Side-chain edits in an antibody Fv against a SnoaL-like domain-containing protein

This site on a SnoaL-like domain-containing protein asks a binder to handle two kinds of surface at once. One is largely nonpolar, formed by a helix and neighbouring loop residues. The other is a polar, acidic loop, whose groups are costly to remove from water unless they receive new partners.

Target sequence: MSVIEAYNEAWDSGNVEALENIIHDDCVFNPHVGGITMSKSDILGFVMSGNTPTSEHNRILFENDEVGVAHSIVHFANDSDSEAVMSFMRFKDGQIISMETGATPLSDDYKLIGSDD

Starting antibody Fv: VH: EVQLLESGGGLVQPGGSLRLSCAASGFTFSKYRMSWVRQAPGKGLEWVSSINSVDGSAYYADSVKGRFTISRDNSKNTLYLQMNSLRAEDTAVYYCARLPYRGSEFNNYMDVWGQGTTVTVSS VL: QAVLTQPASLSASPGASASLTCTLRSGINVGDYLIYWYQQKPGSPPQYLLRYYSDSFKQQGSGVPSRFSGSKDASANAGILLISGLQSEDEADYYCMIAYNKRLVFGGGTKLTVL

Backbone model:
């Protein structure tokens, strides 16, 4: 199972123990929103709160031992507008050590790959 | 200048209806989530309802669910609160508030508030 | 039981510090929540002050002086708003808020008096 697959599965099930093994202790997450930086403990706390987003249409665009790129449709826990999110990840020792996201809010003009609209 | 201006408050009898409006200016209204927050005389803040920017999805406090409807008209930069079946406990100053435009669960702070409009429900 | 509980009032002297608490009810853990703080002066709408999750994840509101800061007391299950170097204009009502079950929930507020 790839690191990205393991991360997505653990995230979607709220599996904090699995996330502790997937996320490097020195992890830095720079989300596309808010000008904030999140540590590993910040990420895990949010999963335990139950205020985490859900995702669908997850696609691994690239993954090797050093970097990963994924795309998904994200639905936020506060039910604000959903977004198409691209994530860039770096790995160290098989764990996620950094993650950066970029996103486009969904609109009628946004077409998913594989959609026949 | 970013501004929010509420209107439509007034005196109404129990069981009556009112519609509040909030005129927004100085920002791209269609991108932002919006909320109503109320404050009864001498009491604290109570969140009433929020509405997202695009699909109109909305959430309500239990105390108003089924009686109040939040809506928005992005072409008019206006937020609305339709209040039906009003009760004495709905008496409050009603504030319009803006949430940050991105939909992260980290962005639930209300950074811009209007001056409020007063609703009084009494017989 | 209320989700968030704040003391109704607190007094402190000019130049001192005030520590305002926001206690989460039994069954929800302060460590899991982003705590938002607002100030409201008489006759005015509330103003956003800051949010605090951890020392690595916090944000000061625009124009809010650095003497306002957030923290958490895990043993008390509480968010903390610390106001150092108290000034007379800090006399106000202070509210905490969290996002809980898709709702925004305010505490009852604390009236801070600067004597």
């Amino acid at each position: 199972m790839s690191v990205i697959e393991a991360y997505n599965e653990a995230w979607d099930s709220g599996n904090v123990e699995a996330l502790e093994n997937i996320i490097h202790d020195d992890c830095v997450f720079n989300p596309h929103v808010g000008g904030i930086t999140m540590s590993k403990s910040d990420i895990l706390g949010f999963v335990m709160s139950g205020n985490t987003p859900t995702s669908e249409h997850n696609r691994i665009l690239f993954e090797n031992d050093e970097v990963g790129v994924a795309h998904s449709i994200v639905h936020f826990a506060n039910d604000s507008d959903s977004e198409a999110v691209m994530s860039f990840m770096r790995f160290k020792d098989g764990q996620i050590i950094s993650m950066e996201t970029g996103a486009t809010p969904l609109s009628d003009d946004y077409k998913l790959i594989g959609s026949d609209d | 200048e970013v501004q929010l201006l509420e209107s439509g408050g007034g005196l109404v009898q129990p069981g009556g209806s009112l519609r509040l409006s909030c005129a927004a200016s100085g920002f791209t209204f269609s991108k932002y989530r919006m909320s109503w927050v109320r404050q009864a005389p001498g009491k604290g803040l109570e969140w009433v309802s929020s509405i997202n920017s695009v699909d109109g999805s909305a959430y309500y406090a239990d105390s108003v669910k089924g009686r109040f409807t939040i809506s928005r008209d992005n072409s008019k930069n206006t937020l609305y609160l339709q209040m039906n079946s009003l009760r004495a406990e709905d008496t409050a100053v009603y504030y319009c508030a803006r949430l940050p435009y991105r939909g992260s669960e980290f962005n639930n702070y209300m950074d811009v508030w209007g001056q409020g409009t007063t609703v009084t429900v009494s017989s | 039981q209320a989700v968030l509980t704040q003391p109704a009032s607190l007094s402190a002297s000019p130049g001192a510090s005030a520590s305002l608490t926001c206690t989460l009810r039994s069954g929800i853990n302060v460590g899991d929540y982003l705590i938002y703080w607002y100030q409201q002066k008489p006759g005015s709408p509330p103003q956003y002050l800051l949010r605090y999750y951890s020392d690595s994840f916090k944000q000061q509101g625009s124009g809010v002086p650095s003497r306002f800061s957030g923290s958490k007391d895990a043993s008390a299950n509480a968010g903390i708003l610390l106001i150092s170097g108290l000034q007379s204009e800090d006399e106000a009502d202070y509210y905490c808020m969290i996002a809980y079950n898709k709702r925004l929930v305010f505490g009852g507020g604390t009236k801070l008096t600067v004597l």

All structures and effects described here come from computational prediction, and none is measured. Residues are numbered sequentially along each chain, without an antibody numbering scheme. Each candidate is built on and compared with the working design, the best one so far.

Candidate 1. Heavy-chain S53H replaces a CDR-H2 serine that hydrogen-bonds to target D81. Carrying this edit, the binder is predicted to attach less firmly, and the starting Fv remains the working design. The histidine cannot be placed reliably, so its contacts are unknown. A small hydroxyl may suit this spot beside the carboxylate better than a bulky ring.

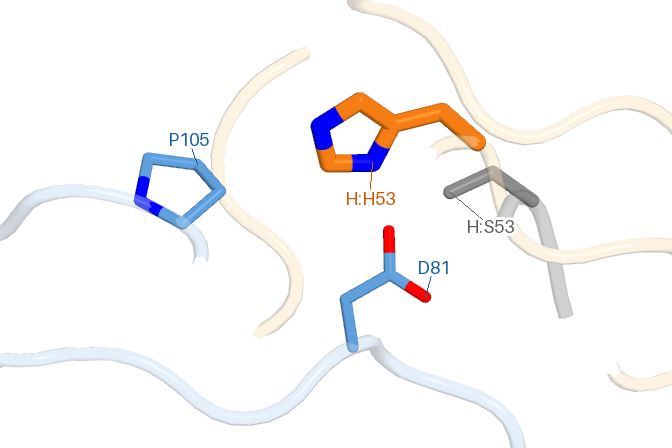
Heavy-chain S53H with target D81 and P105, showing the old side chain in gray, the new one in orange and target residues in blue. Dashes in these pictures mark polar contacts in a single prediction; the text counts only contacts that most of the models share.

Candidate 2. Light-chain D32Y replaces a CDR-L1 aspartate lying against target M48 and S49. The edit tends to improve modelled binding and enters the working design. Tyrosine keeps both contacts and also reaches target G45. Elsewhere, heavy-chain E105 gains contacts with target N51, A77 and the N78 backbone, and heavy-chain D55 no longer sits near the like charge of target D81. A broad ring plausibly covers the helix better than a short carboxylate, although the distant changes may contribute.

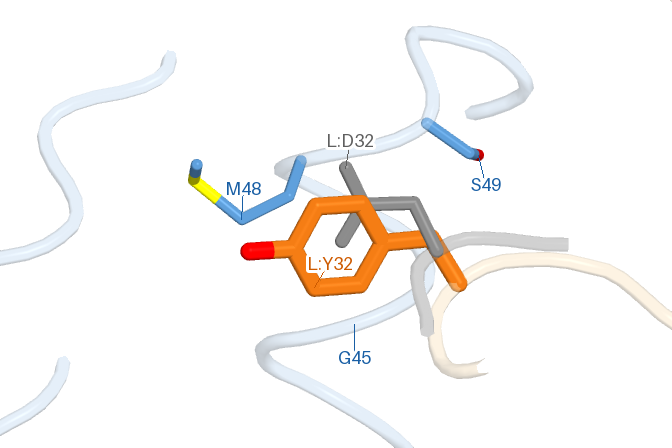
Light-chain D32Y with target G45, M48 and S49.

Candidate 3. Light-chain Y32Q puts a flexible amide in place of the ring covering target G45, M48 and S49. With glutamine installed, the Fv is expected to be an inferior binder, so tyrosine stays. Glutamine touches target M48 and S49 but misses G45. Heavy-chain E105 also loses target A77 and N78, and light-chain S56 loses a backbone hydrogen bond to target T37. Simply being uncharged appears insufficient to match tyrosine.

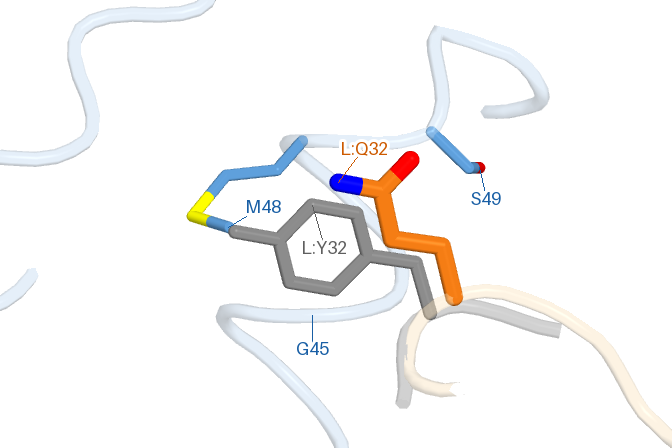
Light-chain Y32Q with target G45, M48 and S49.

Candidate 4. Light-chain A99F enlarges a CDR-L3 alanine whose backbone hydrogen-bonds to target N51. In silico, affinity improves greatly over the working design, and the edit is carried forward. Phenylalanine preserves the hydrogen bond and lays its ring against target N51, A77 and N78, while heavy-chain E105 gives up its contacts with the latter two. The ring probably fills space that a methyl group leaves open, since even polar residues offer surface for packing.

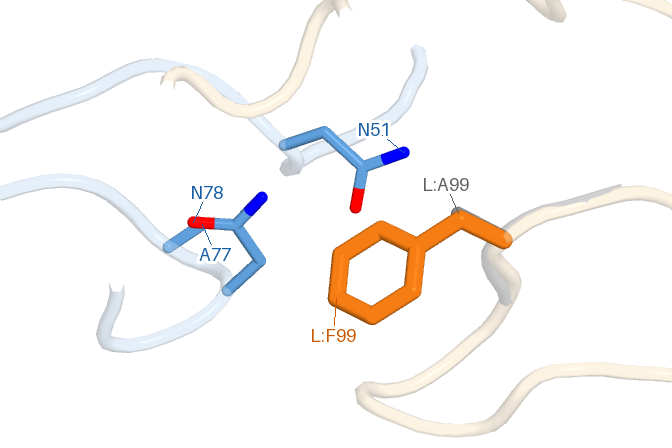
Light-chain A99F with target N51, A77 and N78.

Candidate 5. Heavy-chain F106A removes a CDR-H3 ring that sits among target P31, V33, I36, M38 and F46. Carrying alanine, the binder is predicted to attach about as firmly, and the working design is unchanged. Alanine makes no lasting target contact, and heavy-chain E105 loses touch with target P53. The contacts do not explain why so much nonpolar packing is dispensable.

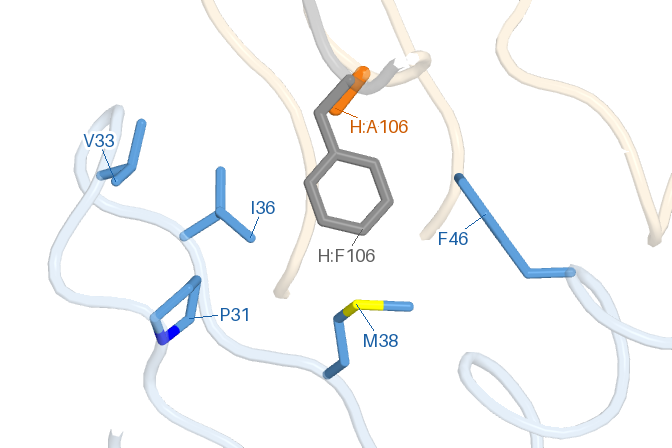
Heavy-chain F106A with target P31, V33, I36, M38 and F46.

Candidate 6. Consider light-chain Y32I, which replaces the ring on target G45, M48 and S49 with a branched aliphatic group. It tends to worsen computed binding and is set aside. Isoleucine touches the same residues, but hydrogen bonds from light-chain Y33 to target S49 and from heavy-chain S104 to target S80 disappear, as does the contact of light-chain S56 with target T37. Shape may therefore matter here beyond hydrophobicity.

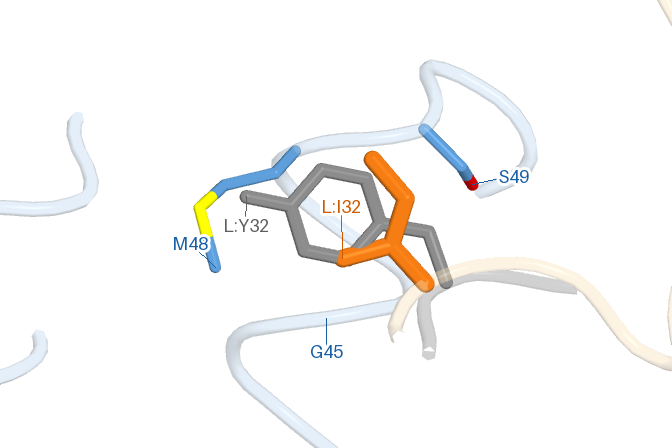
Light-chain Y32I with target G45, M48 and S49.

Candidate 7. Heavy-chain F106W enlarges the ring that meets target P31, V33, I36, M38 and F46. With tryptophan installed, the Fv is modelled as a roughly equivalent binder, and phenylalanine is retained. The indole contacts target P31, V33 and F46 but not I36 or M38, suggesting that extra bulk buys no extra coverage.

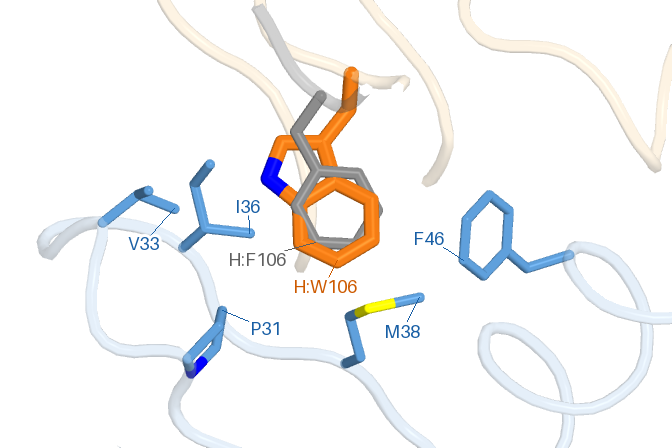
Heavy-chain F106W with target P31, V33, I36, M38 and F46.

Candidate 8. Heavy-chain N107Y replaces a CDR-H3 asparagine that only grazes target V33. Computed affinity declines relative to the working design, and the edit is dropped. Tyrosine rests on target V33 and I36, and its backbone hydrogen-bonds to target N78. However, heavy-chain R102 loses its salt bridge to target E83, and heavy-chain S104 leaves target F76. Heavy-chain E105 trades target F46 for a backbone hydrogen bond to N78 and approaches the like charge of E83. The ring seems to gain its contacts by rearranging the loop at an electrostatic cost.

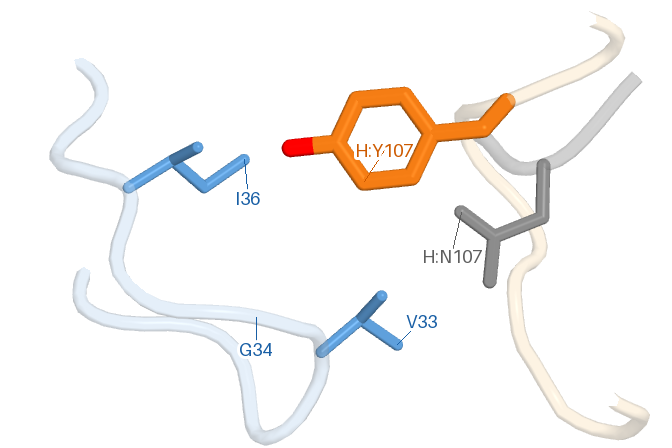
Heavy-chain N107Y with target V33, G34 and I36.

Candidate 9. Heavy-chain E105L removes the charge from a CDR-H3 residue lying against target F46, P53 and F76. Carrying leucine, the binder is expected to attach with similar firmness, so glutamate remains. Leucine keeps target F46 and P53 but misses F76, and light-chain S56 loses target T37. A better match to nonpolar neighbours may be offset by reduced contact.

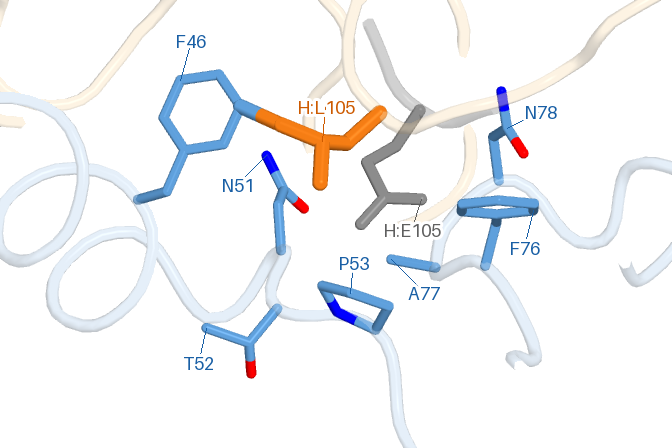
Heavy-chain E105L with nearby target residues, including F46, P53 and F76.

Candidate 10. Light-chain Y32M substitutes a flexible thioether for the ring on target G45, M48 and S49. The edit tends to weaken predicted binding and is not adopted. Methionine reaches the same residues, so the contacts alone do not account for the decline. A rigid, flat ring may fit more closely and lose less freedom on binding.

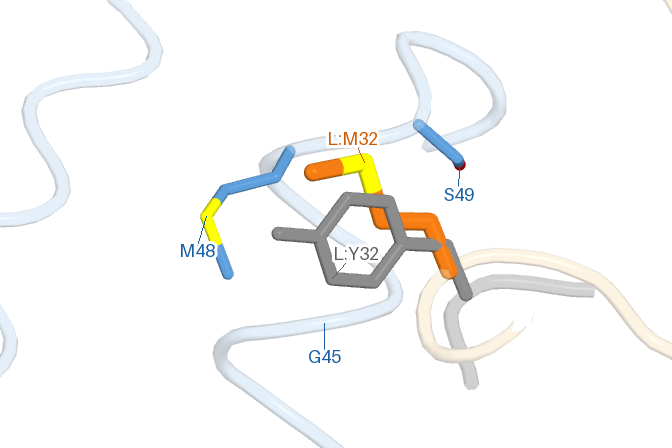
Light-chain Y32M with target G45, M48 and S49.

Candidate 11. Heavy-chain F106I swaps the ring among target P31, V33, I36, M38 and F46 for a smaller aliphatic group. With isoleucine installed, the Fv is predicted to bind about equally well, and the working design stands. Isoleucine touches target V33, I36 and F46, while light-chain L34 and F57 also gain contact with target F46. Together with the alanine and tryptophan results, this suggests a position tolerant of size and shape.

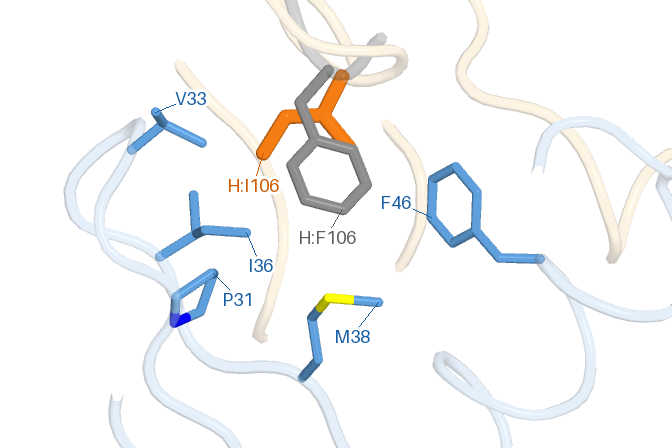
Heavy-chain F106I with target P31, V33, I36, M38 and F46.

Candidate 12. Light-chain Y32F removes only the hydroxyl from the residue covering target G45, M48 and S49. In silico, affinity is on par with the working design, which keeps tyrosine. Phenylalanine covers the same residues; elsewhere, heavy-chain N52 gains target S80 and heavy-chain F106 loses target V33. Because aspartate, glutamine, isoleucine and methionine all fall short, the aromatic ring is the likely requirement.

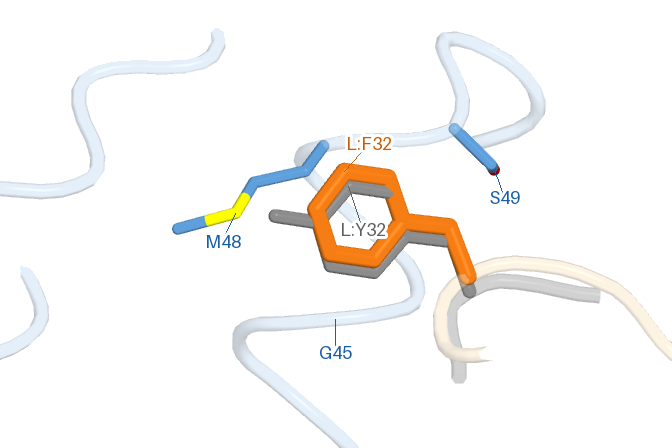
Light-chain Y32F with target G45, M48 and S49.

Candidate 13. Heavy-chain R33Y replaces a CDR-H1 arginine resting on target S80. Carrying tyrosine, the binder attaches with about equal modelled firmness, and arginine stays. Tyrosine instead hydrogen-bonds to the backbone of target N78, while heavy-chain E105 gains target A77 and heavy-chain F106 loses target V33. These exchanges may roughly cancel.

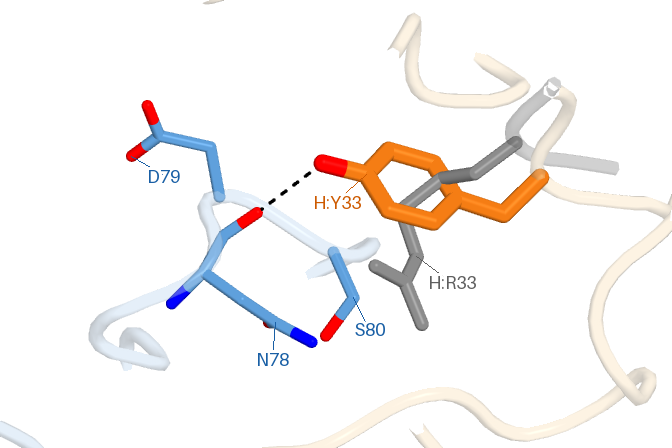
Heavy-chain R33Y with target N78, D79 and S80.

Candidate 14. Consider light-chain L104R, which replaces a CDR-L3 leucine with no consistent target contact. It tends to improve predicted binding and joins the working design. Arginine forms a salt bridge with target D79. Heavy-chain R33 now also lies against and pairs with that aspartate, and hydrogen-bonds to target S80. A long cationic side chain plausibly reaches and compensates an exposed charge that leucine cannot.

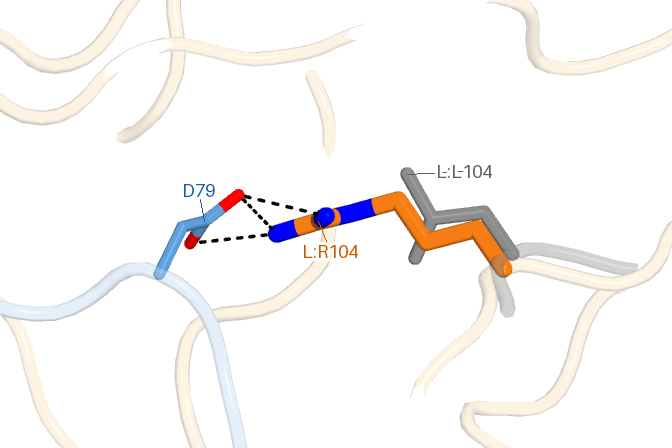
Light-chain L104R with target D79.

Candidate 15. Heavy-chain L99H replaces a CDR-H3 leucine in marginal contact with target D79. With histidine installed, the Fv is expected to be a comparable binder, and leucine is kept. Histidine likewise only brushes the aspartate, so its polar ring probably finds no useful partner.

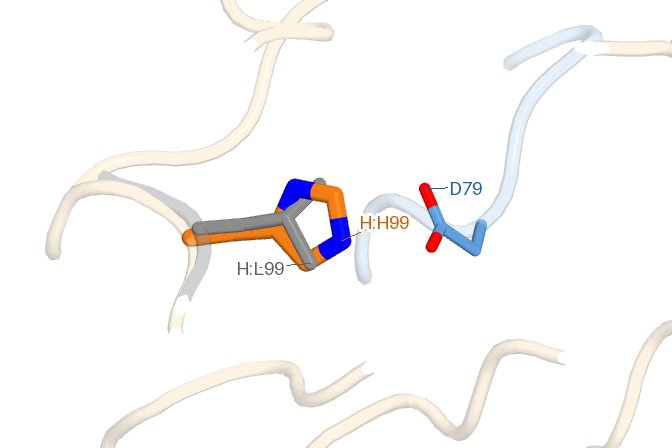
Heavy-chain L99H with target D79.

The best design overall carries light-chain D32Y+A99F+L104R with an unchanged heavy chain. It is predicted to bind far better than the starting Fv, and its interface is modelled with confidence.

Final sequence: VH: EVQLLESGGGLVQPGGSLRLSCAASGFTFSKYRMSWVRQAPGKGLEWVSSINSVDGSAYYADSVKGRFTISRDNSKNTLYLQMNSLRAEDTAVYYCARLPYRGSEFNNYMDVWGQGTTVTVSS VL: QAVLTQPASLSASPGASASLTCTLRSGINVGYYLIYWYQQKPGSPPQYLLRYYSDSFKQQGSGVPSRFSGSKDASANAGILLISGLQSEDEADYYCMIFYNKRRVFGGGTKLTVL

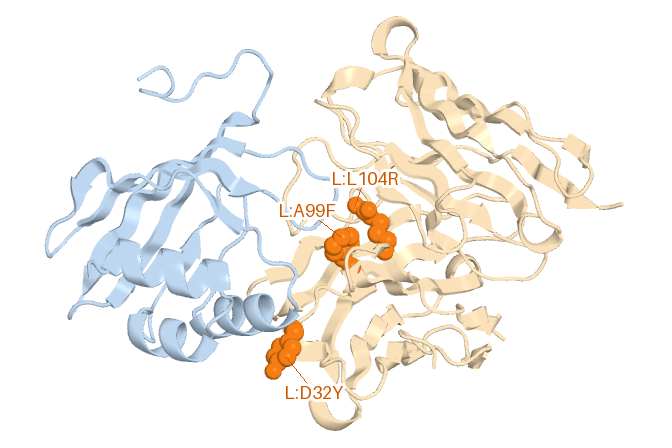
The final complex, with the target in pale blue, the binder in pale orange and the side chains of light-chain D32Y+A99F+L104R as orange spheres.

For this target, the predictions favor aromatic packing combined with positive charge at the acidic loop. Light-chain position 32 prefers tyrosine or phenylalanine over target G45, M48 and S49. Phenylalanine at light-chain position 99, against target N51, A77 and N78, gives the largest predicted gain, and arginine at light-chain position 104 joins heavy-chain R33 at target D79. The predictions also favor keeping heavy-chain S53 beside target D81 and, on indirect evidence, the salt bridge from heavy-chain R102 to target E83. Light-chain Y53, S54 and S56 hydrogen-bond to target D42, although no edit tests them.

Heavy-chain positions 33, 99, 105 and 106 tolerate the substitutions tried without predicted benefit, so extensive contact does not by itself mark a residue as essential. The predictions disfavor non-aromatic residues at light-chain position 32, histidine at heavy-chain position 53, and tyrosine at heavy-chain position 107, where added bulk appears to disturb the charge pairing of CDR-H3.